Engineer: The target is a bacterial HIT family hydrolase: MEYQPDNIFAKILRNEAPSYKIYEDDATYVMMDIMPESRGHLLVLPKEGAVNIFDISDEAIAACAKTCKKIAPALMKATKADGLIISQFNHAPAGQTVFHLHCHLVPVYEGQSRQSHGRVAADADELQALAKEIASYIE

The starting nanobody, numbered sequentially rather than by an antibody scheme, is: QVQLAESGGGLVQPGGSLRLSCSASGGISLLVLMGWYRQAPGKQRELVASIILYGGSKTNYADSVKGRFTISRDNVEKRVYLEMNNLKPEDTAVYYCNAQAFLGSYWGQGTQVTVSS

Structure prediction before any mutation:
């Protein structure tokens, strides 16, 4: 599959679409998922234009992993979650819907199920506030 | 297959106002973002404004138009507007509507905006 630069994540990285930004460095970008599976669901994106694991450079995927590790403690502190799932999907049959590689960080709360089907858009004021709080805990 | 219909361009004096409209039709069930780009002669196409079509309707603006332009959508969620106030000669360009789905985007034919005395 050839990378198509007219996807929504590519637009966000070019500052052509809005997002609830949490963190950015030279190689990666972190933002809230606006249709979260759970409260605090966020995405880590490489700035490199790659479809998924099969065409990303070693350097870019390593940067994503380091950013996931950097962000996770701040996410857990802000959400008070009981656990965390980190996942990355490759191709539509595996659940990939945007063809720019992205890692999901999904907080898990005891006694609550994840929303994996029938997801609904999150409240904008709540997303903005949570993004700001997570960002405040990043070291 | 999505079709975009643009309207509202024209000739206006500096300091004036215009309102652009763009409506989307066809297979539009997965549109997530709409917005406006512009291209002046000899320049690259640049973002003017964009708006998310679901959730909280978050917007984004180019620095050059902040405070002067406002993007909005109507209750139908298939139409967006660009209110352009305090227009300047440097706003002269062809303005293009863009609609984004998860798998790709669609472009309008463009509408000319000319700001001159």
């Amino acid at each position: 599959m050839e990378y198509q630069p007219d996807n929504i994540f590519a637009k966000i990285l070019r500052n052509e679409a809005p997002s609830y930004k949490i963190y950015e460095d030279d190689a990666t970008y972190v933002m809230m998922d606006i249709m979260p599976e759970s409260r605090g669901h966020l995405l880590v994106l490489p700035k490199e234009g790659a479809v998924n694991i099969f065409d990303i450079s070693d350097e870019a995927i390593a940067a994503c992993a380091k950013t996931c590790k950097k962000i996770a403690p701040a996410l857990m502190k802000a959400t008070k979650a009981d656990g965390l799932i980190i996942s990355q999907f490759n191709h539509a049959p595996a659940g990939q819907t945007v063809f720019h590689l992205h890692c999901h960080l999904v907080p898990v709360y005891e006694g609550q199920s994840r929303q994996s089907h029938g997801r609904v858009a999150a409240d904008a004021d709540e997303l903005q506030a949570l993004a700001k709080e997570i960002a405040s805990y990043i070291e | 297959q999505v079709q975009l219909a643009e309207s509202g361009g024209g000739l206006v004096q500096p300091g004036g106002s215009l309102r652009l409209s763009c409506s989307a039709s066809g297979g539009i069930s997965l549109l997530v973002l709409m917005g406006w780009y512009r291209q002046a002669p000899g320049k690259q196409r640049e973002l003017v404004a964009s708006i998310i079509l679901y959730g909280g309707s978050k917007t984004n603006y180019a620095d050059s138009v902040k405070g002067r332009f406002t993007i909005s959508r109507d209750n139908v969620e298939k139409r967006v507007y660009l209110e352009m106030n305090n227009l300047k000669p440097e706003d002269t360009a062809v303005y293009y509507c863009n609609a984004q789905a998860f798998l790709g985007s669609y472009w309008g034919q463009g509408t000319q905006v000319t700001v001159s005395s």

Analyst: Every structure and outcome here is a computed prediction about the interface, not a laboratory measurement.

Engineer: The first round puts arginine in place of Lys58 in the binder's CDR2, where lysine rests against the target's Pro18, Ser19 and Tyr20. What happens?

Analyst: It underperforms the starting design in silico. The binder has no reliable predicted placement, so contacts cannot explain the result, but keeping the positive charge appears insufficient.

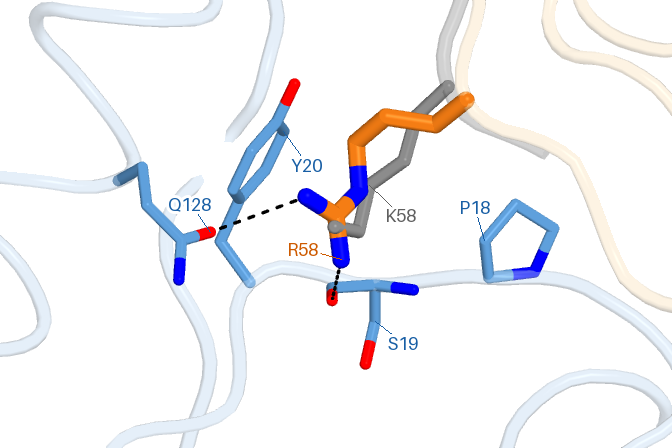
Arginine in place of Lys58 near target Pro18, Ser19 and Tyr20, with the old side chain gray, the new one orange and target residues blue. In every panel, a dashed line is a polar contact in that particular model; only those that persist from model to model count as bonds in the text.

Engineer: What about asparagine in place of Ser105, a CDR3 residue that hydrogen-bonds to the target's Asp6?

Analyst: That underperforms the start. How the variant sits on the target is uncertain, so the fate of that bond is unknown.

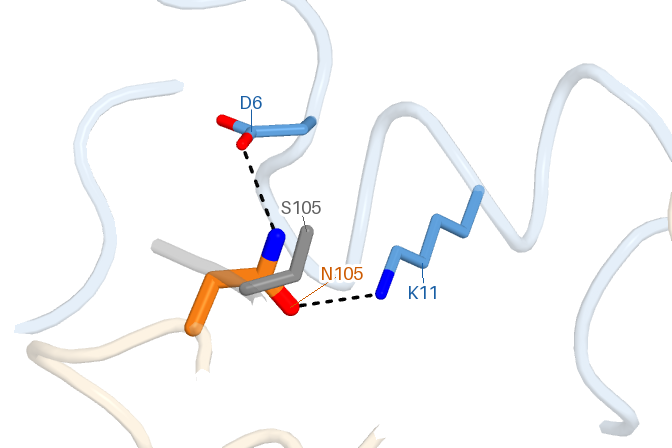
Asparagine in place of Ser105, near target Asp6 and Lys11.

Engineer: Next is glycine in place of Phe102, which packs against the target's Val98 from CDR3.

Analyst: The variant underperforms, and no dependable pose emerges. Glycine removes a hydrophobic ring and makes the loop more flexible, and either could contribute.

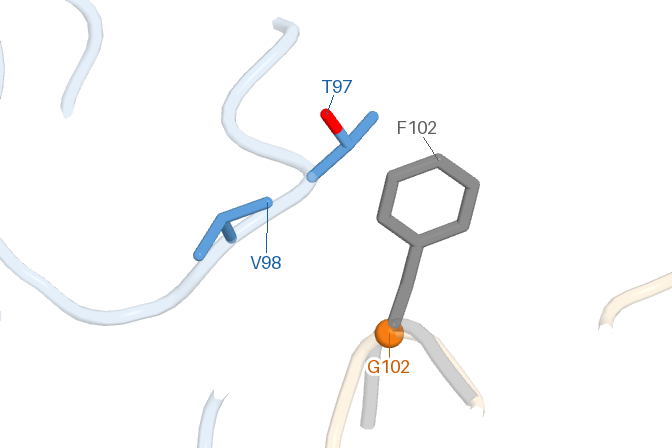
Glycine in place of Phe102, beside target Thr97 and Val98.

Engineer: And tryptophan in place of Asn98, the CDR3 residue whose amide hydrogen-bonds to the target's Lys11?

Analyst: It underperforms, leaving the start as the running best. The predicted arrangement is unreliable, though a bulky ring plausibly fits poorly where a small polar group meets lysine.

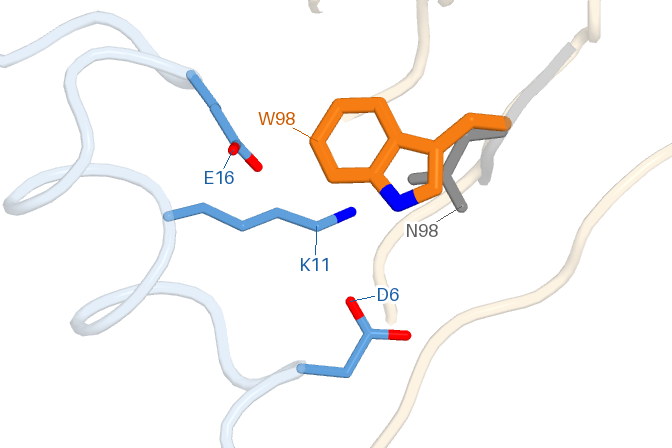
Tryptophan in place of Asn98, overlaid on the earlier design's pose near target Asp6, Lys11 and Glu16.

Engineer: In CDR2, Tyr54 lies against the target's Ile34 and Met35. How does valine in place of Tyr54 fare?

Analyst: It outperforms the start by a wide margin in silico and becomes the running best. Valine keeps the Ile34 contact, and the binder's Lys58 gains a hydrogen bond to the target's Gln128. A compact aliphatic side chain probably lets the loop settle against this hydrophobic patch more easily than tyrosine does.

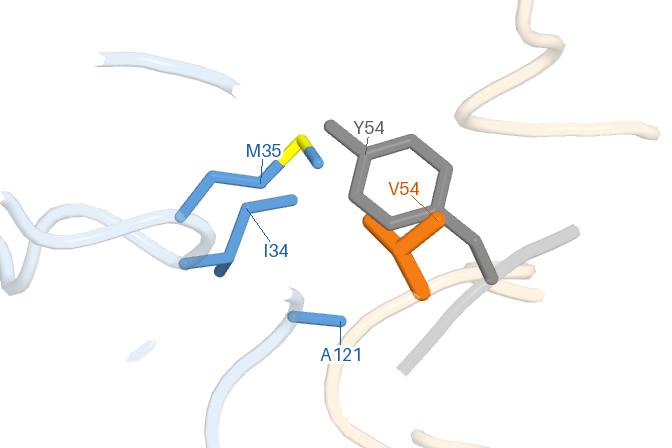
Valine in place of Tyr54, with target Ile34, Met35 and Ala121.

Engineer: With Val54 carried forward, take aspartate in place of Gly55 and arginine in place of Lys58. That CDR2 glycine grazes the target's Tyr20, Ala121, Ala122 and Ala124, while the lysine contacts target Pro18 through Tyr20 and Gln128.

Analyst: The pair underperforms the running best heavily. With simultaneous mutations and no trustworthy pose, this round cannot separate their effects.

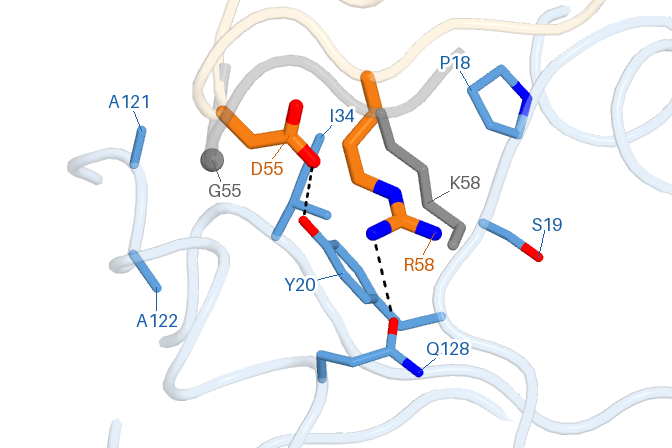
Aspartate in place of Gly55 and arginine in place of Lys58, near target Pro18, Tyr20, Ala121 and Gln128.

Engineer: Now isoleucine in place of Val32, which brushes the target's Ile8 from CDR1, and isoleucine in place of Val54, which contacts target Ile34.

Analyst: The result is about level, so neither is kept. The binder's Ile32 only skims target Ile34, while its Ile54 reaches Ile34, Met35 and Ala121. The patch seems to tolerate a slightly larger aliphatic group, with no evident gain.

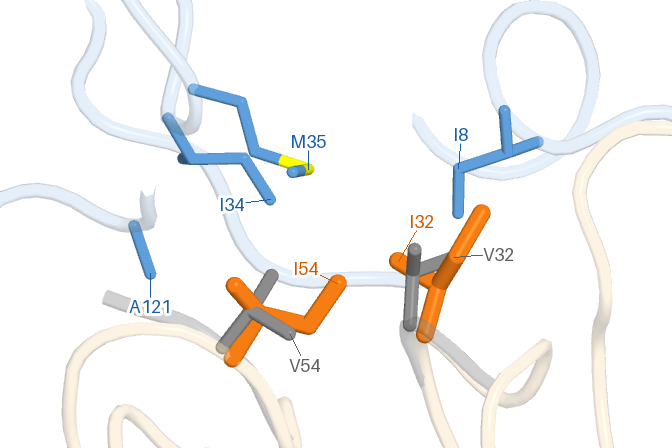
Isoleucine in place of both Val32 and Val54, with target Ile8, Ile34, Met35 and Ala121.

Engineer: What does aspartate in place of Gly55 do alone, where glycine lightly touches the target's Tyr20 and nearby alanines?

Analyst: It underperforms the running best. Aspartate hydrogen-bonds to target Tyr20 and packs against it and Ala124. Those contacts may not repay the cost of partly burying a charge or losing glycine's backbone freedom.

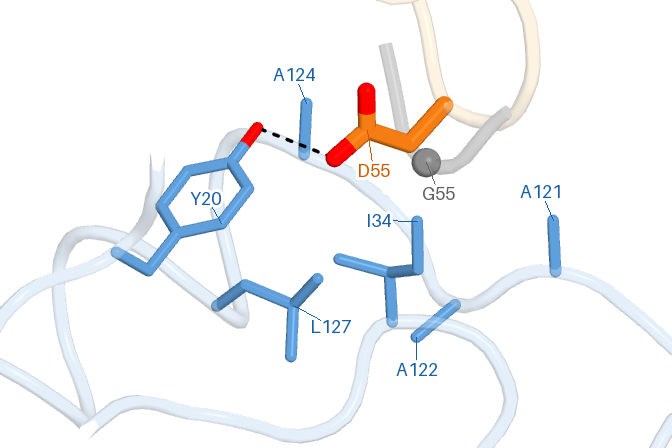
Aspartate in place of Gly55, among target Tyr20, Ala121, Ala122 and Ala124.

Engineer: Suppose the Val54 design takes asparagine in place of Ser105, the hydrogen-bond partner of target Asp6.

Analyst: It roughly matches the running best, and serine stays. Asparagine leans on Asp6 and hydrogen-bonds to the target's Lys11 instead, which may be an even trade. The same mutation underperforms in the starting design, so its effect appears to depend on the surrounding sequence.

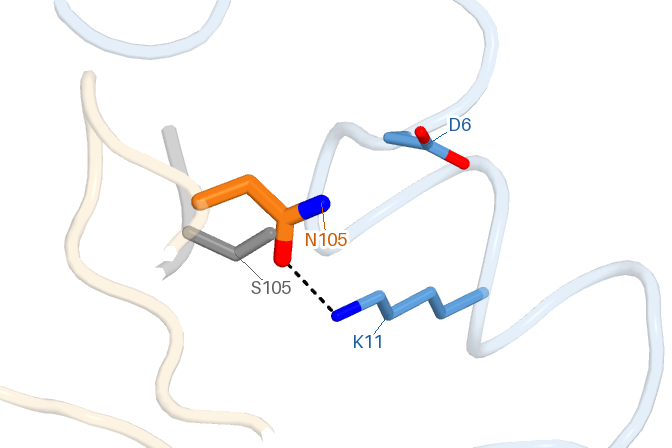
Asparagine in place of Ser105, beside target Asp6 and Lys11.

Engineer: And arginine in place of Lys58 alone in this design? Lysine lies along the target's Pro18, Ser19 and Tyr20 and hydrogen-bonds to Gln128.

Analyst: It underperforms by a large margin. Arginine still contacts Pro18 and Tyr20, but bonds to the Ser19 backbone rather than Gln128. Its broad, flat guanidinium group may be awkward to fit along this stretch.

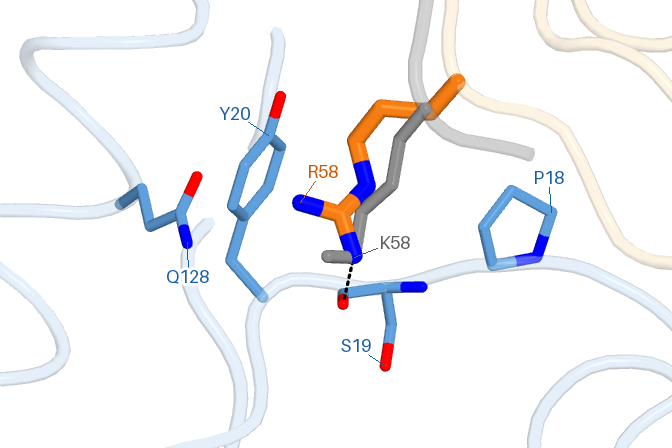
Arginine in place of Lys58, with target Pro18, Ser19, Tyr20 and Gln128.

Engineer: Starting from those same lysine contacts, what about isoleucine in place of Lys58?

Analyst: There is little change in silico, and lysine is retained. Isoleucine preserves the packing along target Pro18 through Tyr20 without the Gln128 bond. That suggests fit matters more here than charge, and that losing this bond cannot alone explain arginine's result.

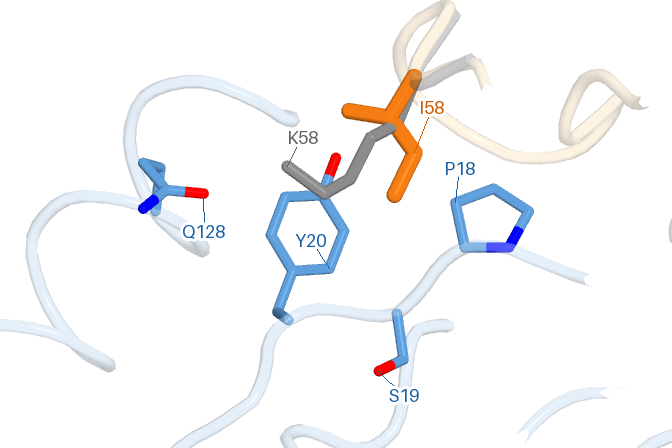
Isoleucine in place of Lys58, with target Pro18, Ser19, Tyr20 and Gln128.

Engineer: The next round combines glutamate in place of Gly55 with methionine in place of Gln100. Glycine skims the target's Tyr20 and alanines, and the CDR3 glutamine contacts target Ile8 and hydrogen-bonds to Lys11.

Analyst: Together they underperform severely, with no reliable placement. Glutamate may crowd the glycine site, and methionine lacks glutamine's hydrogen-bonding amide, but neither can be singled out.

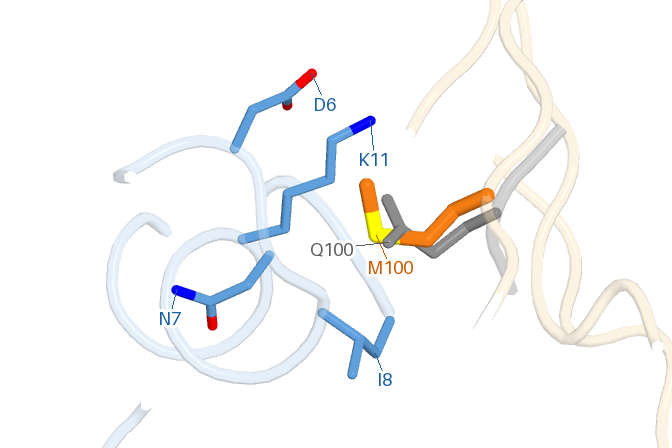
Methionine in place of Gln100, near target Asp6, Asn7, Ile8 and Lys11.

Engineer: How about serine in place of Gly55, by that same target patch, plus glutamate in place of Gly104, which just reaches the target's Asp6 from CDR3?

Analyst: This variant underperforms. Serine makes only glancing contacts, glutamate finds no lasting partner, and the binder's Lys58 loses its bond to target Gln128. Losing either glycine could alter a loop's shape, and Asp6 might repel glutamate, but the cause is unresolved.

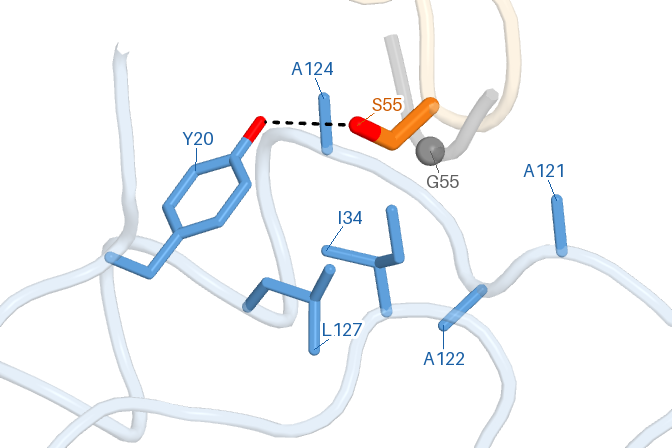
Serine in place of Gly55, near target Tyr20, Ile34, Ala124 and Leu127.

Engineer: Consider asparagine in place of Gln100 and asparagine in place of Ser105. The glutamine packs against target Ile8 and Lys11 and bonds to the latter, while the serine bonds to target Asp6.

Analyst: The pair outperforms in silico, and both join Val54 in the running best. The binder's Asn100 hydrogen-bonds to the target's Asp6 backbone and Lys11, and its Asn105 also bonds to Asp6 and Lys11. Short amides seem to form a well-fitted polar network. Since Asn105 alone makes little difference in the Val54 design, Asn100 probably contributes, independently or in cooperation with it.

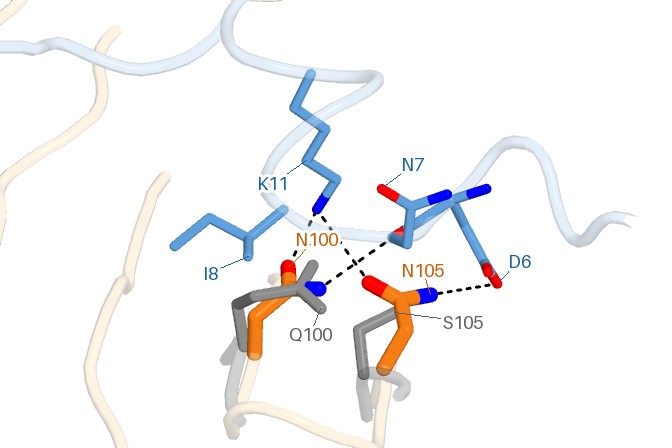
Asparagine in place of both Gln100 and Ser105, with target Asp6, Asn7, Ile8 and Lys11.

Engineer: On that design, take aspartate in place of Gly55 with arginine in place of Lys58. Glycine now grazes target Ala121 and Ala122, and lysine still meets Pro18 through Tyr20 and Gln128.

Analyst: The combination greatly underperforms. Aspartate hydrogen-bonds to target Tyr20, and arginine to the Ser19 backbone and Gln128. Each mutation underperforms alone in earlier rounds, so both may carry costs that the added bonds cannot offset.

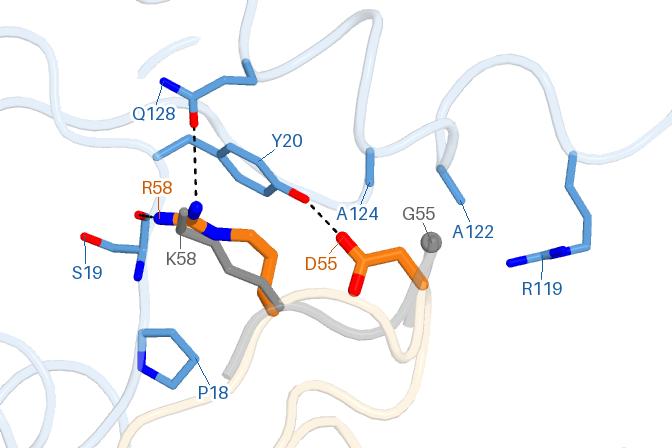
Aspartate in place of Gly55 and arginine in place of Lys58, near target Ser19, Tyr20, Ala122 and Gln128.

Engineer: What if the only mutation is arginine in place of Lys58, with lysine making those same contacts?

Analyst: It underperforms the running best. Arginine bonds to the target's Ser19 backbone instead of Gln128, and the binder's Val54 loses the packing it has in the running best against target Met35 and Ala121. The larger side chain may be nudging CDR2 out of position.

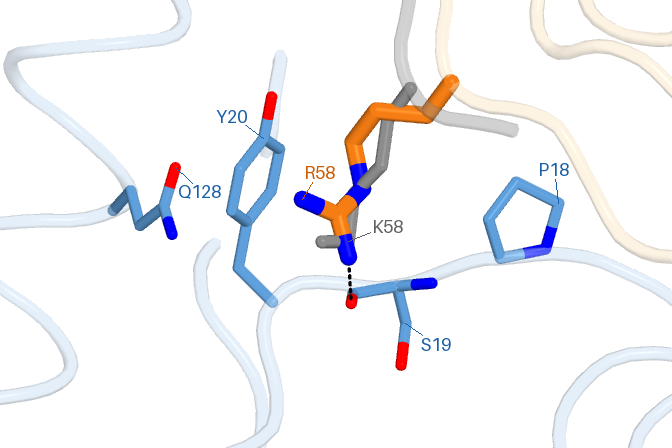
Arginine in place of Lys58, beside target Pro18, Ser19, Tyr20 and Gln128.

Engineer: And arginine in place of Ser57, a CDR2 residue with no consistent target contact, together with arginine in place of Lys58, which meets target Pro18 through Tyr20 and Gln128?

Analyst: That underperforms by a wide margin. The binder's Arg57 finds no stable partner, Arg58 keeps the Pro18, Tyr20 and Gln128 contacts, and Val54 loses target Ala121. A shifted loop is plausible, though these contacts do not explain so large a drop.

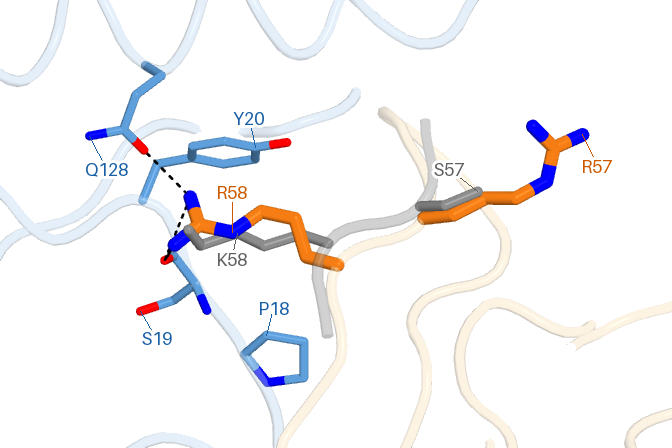
Arginine in place of both Ser57 and Lys58, near target Pro18, Ser19, Tyr20 and Gln128.

Engineer: Which design is best overall?

Analyst: The one with valine in place of Tyr54 and asparagine in place of both Gln100 and Ser105. It far outperforms the start in silico, and its interface is predicted with confidence. Its sequence is: QVQLAESGGGLVQPGGSLRLSCSASGGISLLVLMGWYRQAPGKQRELVASIILVGGSKTNYADSVKGRFTISRDNVEKRVYLEMNNLKPEDTAVYYCNANAFLGNYWGQGTQVTVSS

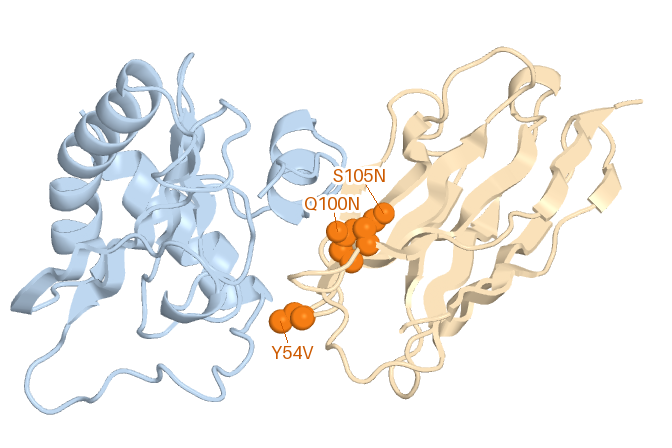
The whole final complex, with the target pale blue, the binder pale orange and side chains that differ from the start as orange spheres.

Engineer: What does this target want from a binder?

Analyst: The predictions favor a compact aliphatic residue at binder position 54, against the target's Ile34, Met35 and Ala121, with glycine at 55. Position 58 suits lysine or isoleucine lying along target Pro18 through Tyr20. In CDR3, they favor short amides at 98, 100 and 105 around the target's Lys11 and Asp6, plus hydrophobic packing from Phe102 onto target Met35 and Val98.

Other modelled contacts are untested by mutation. The binder's Leu103 meets target Thr97 and Phe99, its CDR1 leucines cover Ile8, Ala17 and Met35, and its Tyr37, Leu47, Ser50, Ile52 and Asn60 line target Asn15 through Pro18.

The predictions disfavor arginine at binder position 58, tyrosine at 54, aspartate at 55 and, at least in the starting design, tryptophan at 98 or glycine at 102. Extra hydrogen bonds appear to help only when the side chains making them also fit.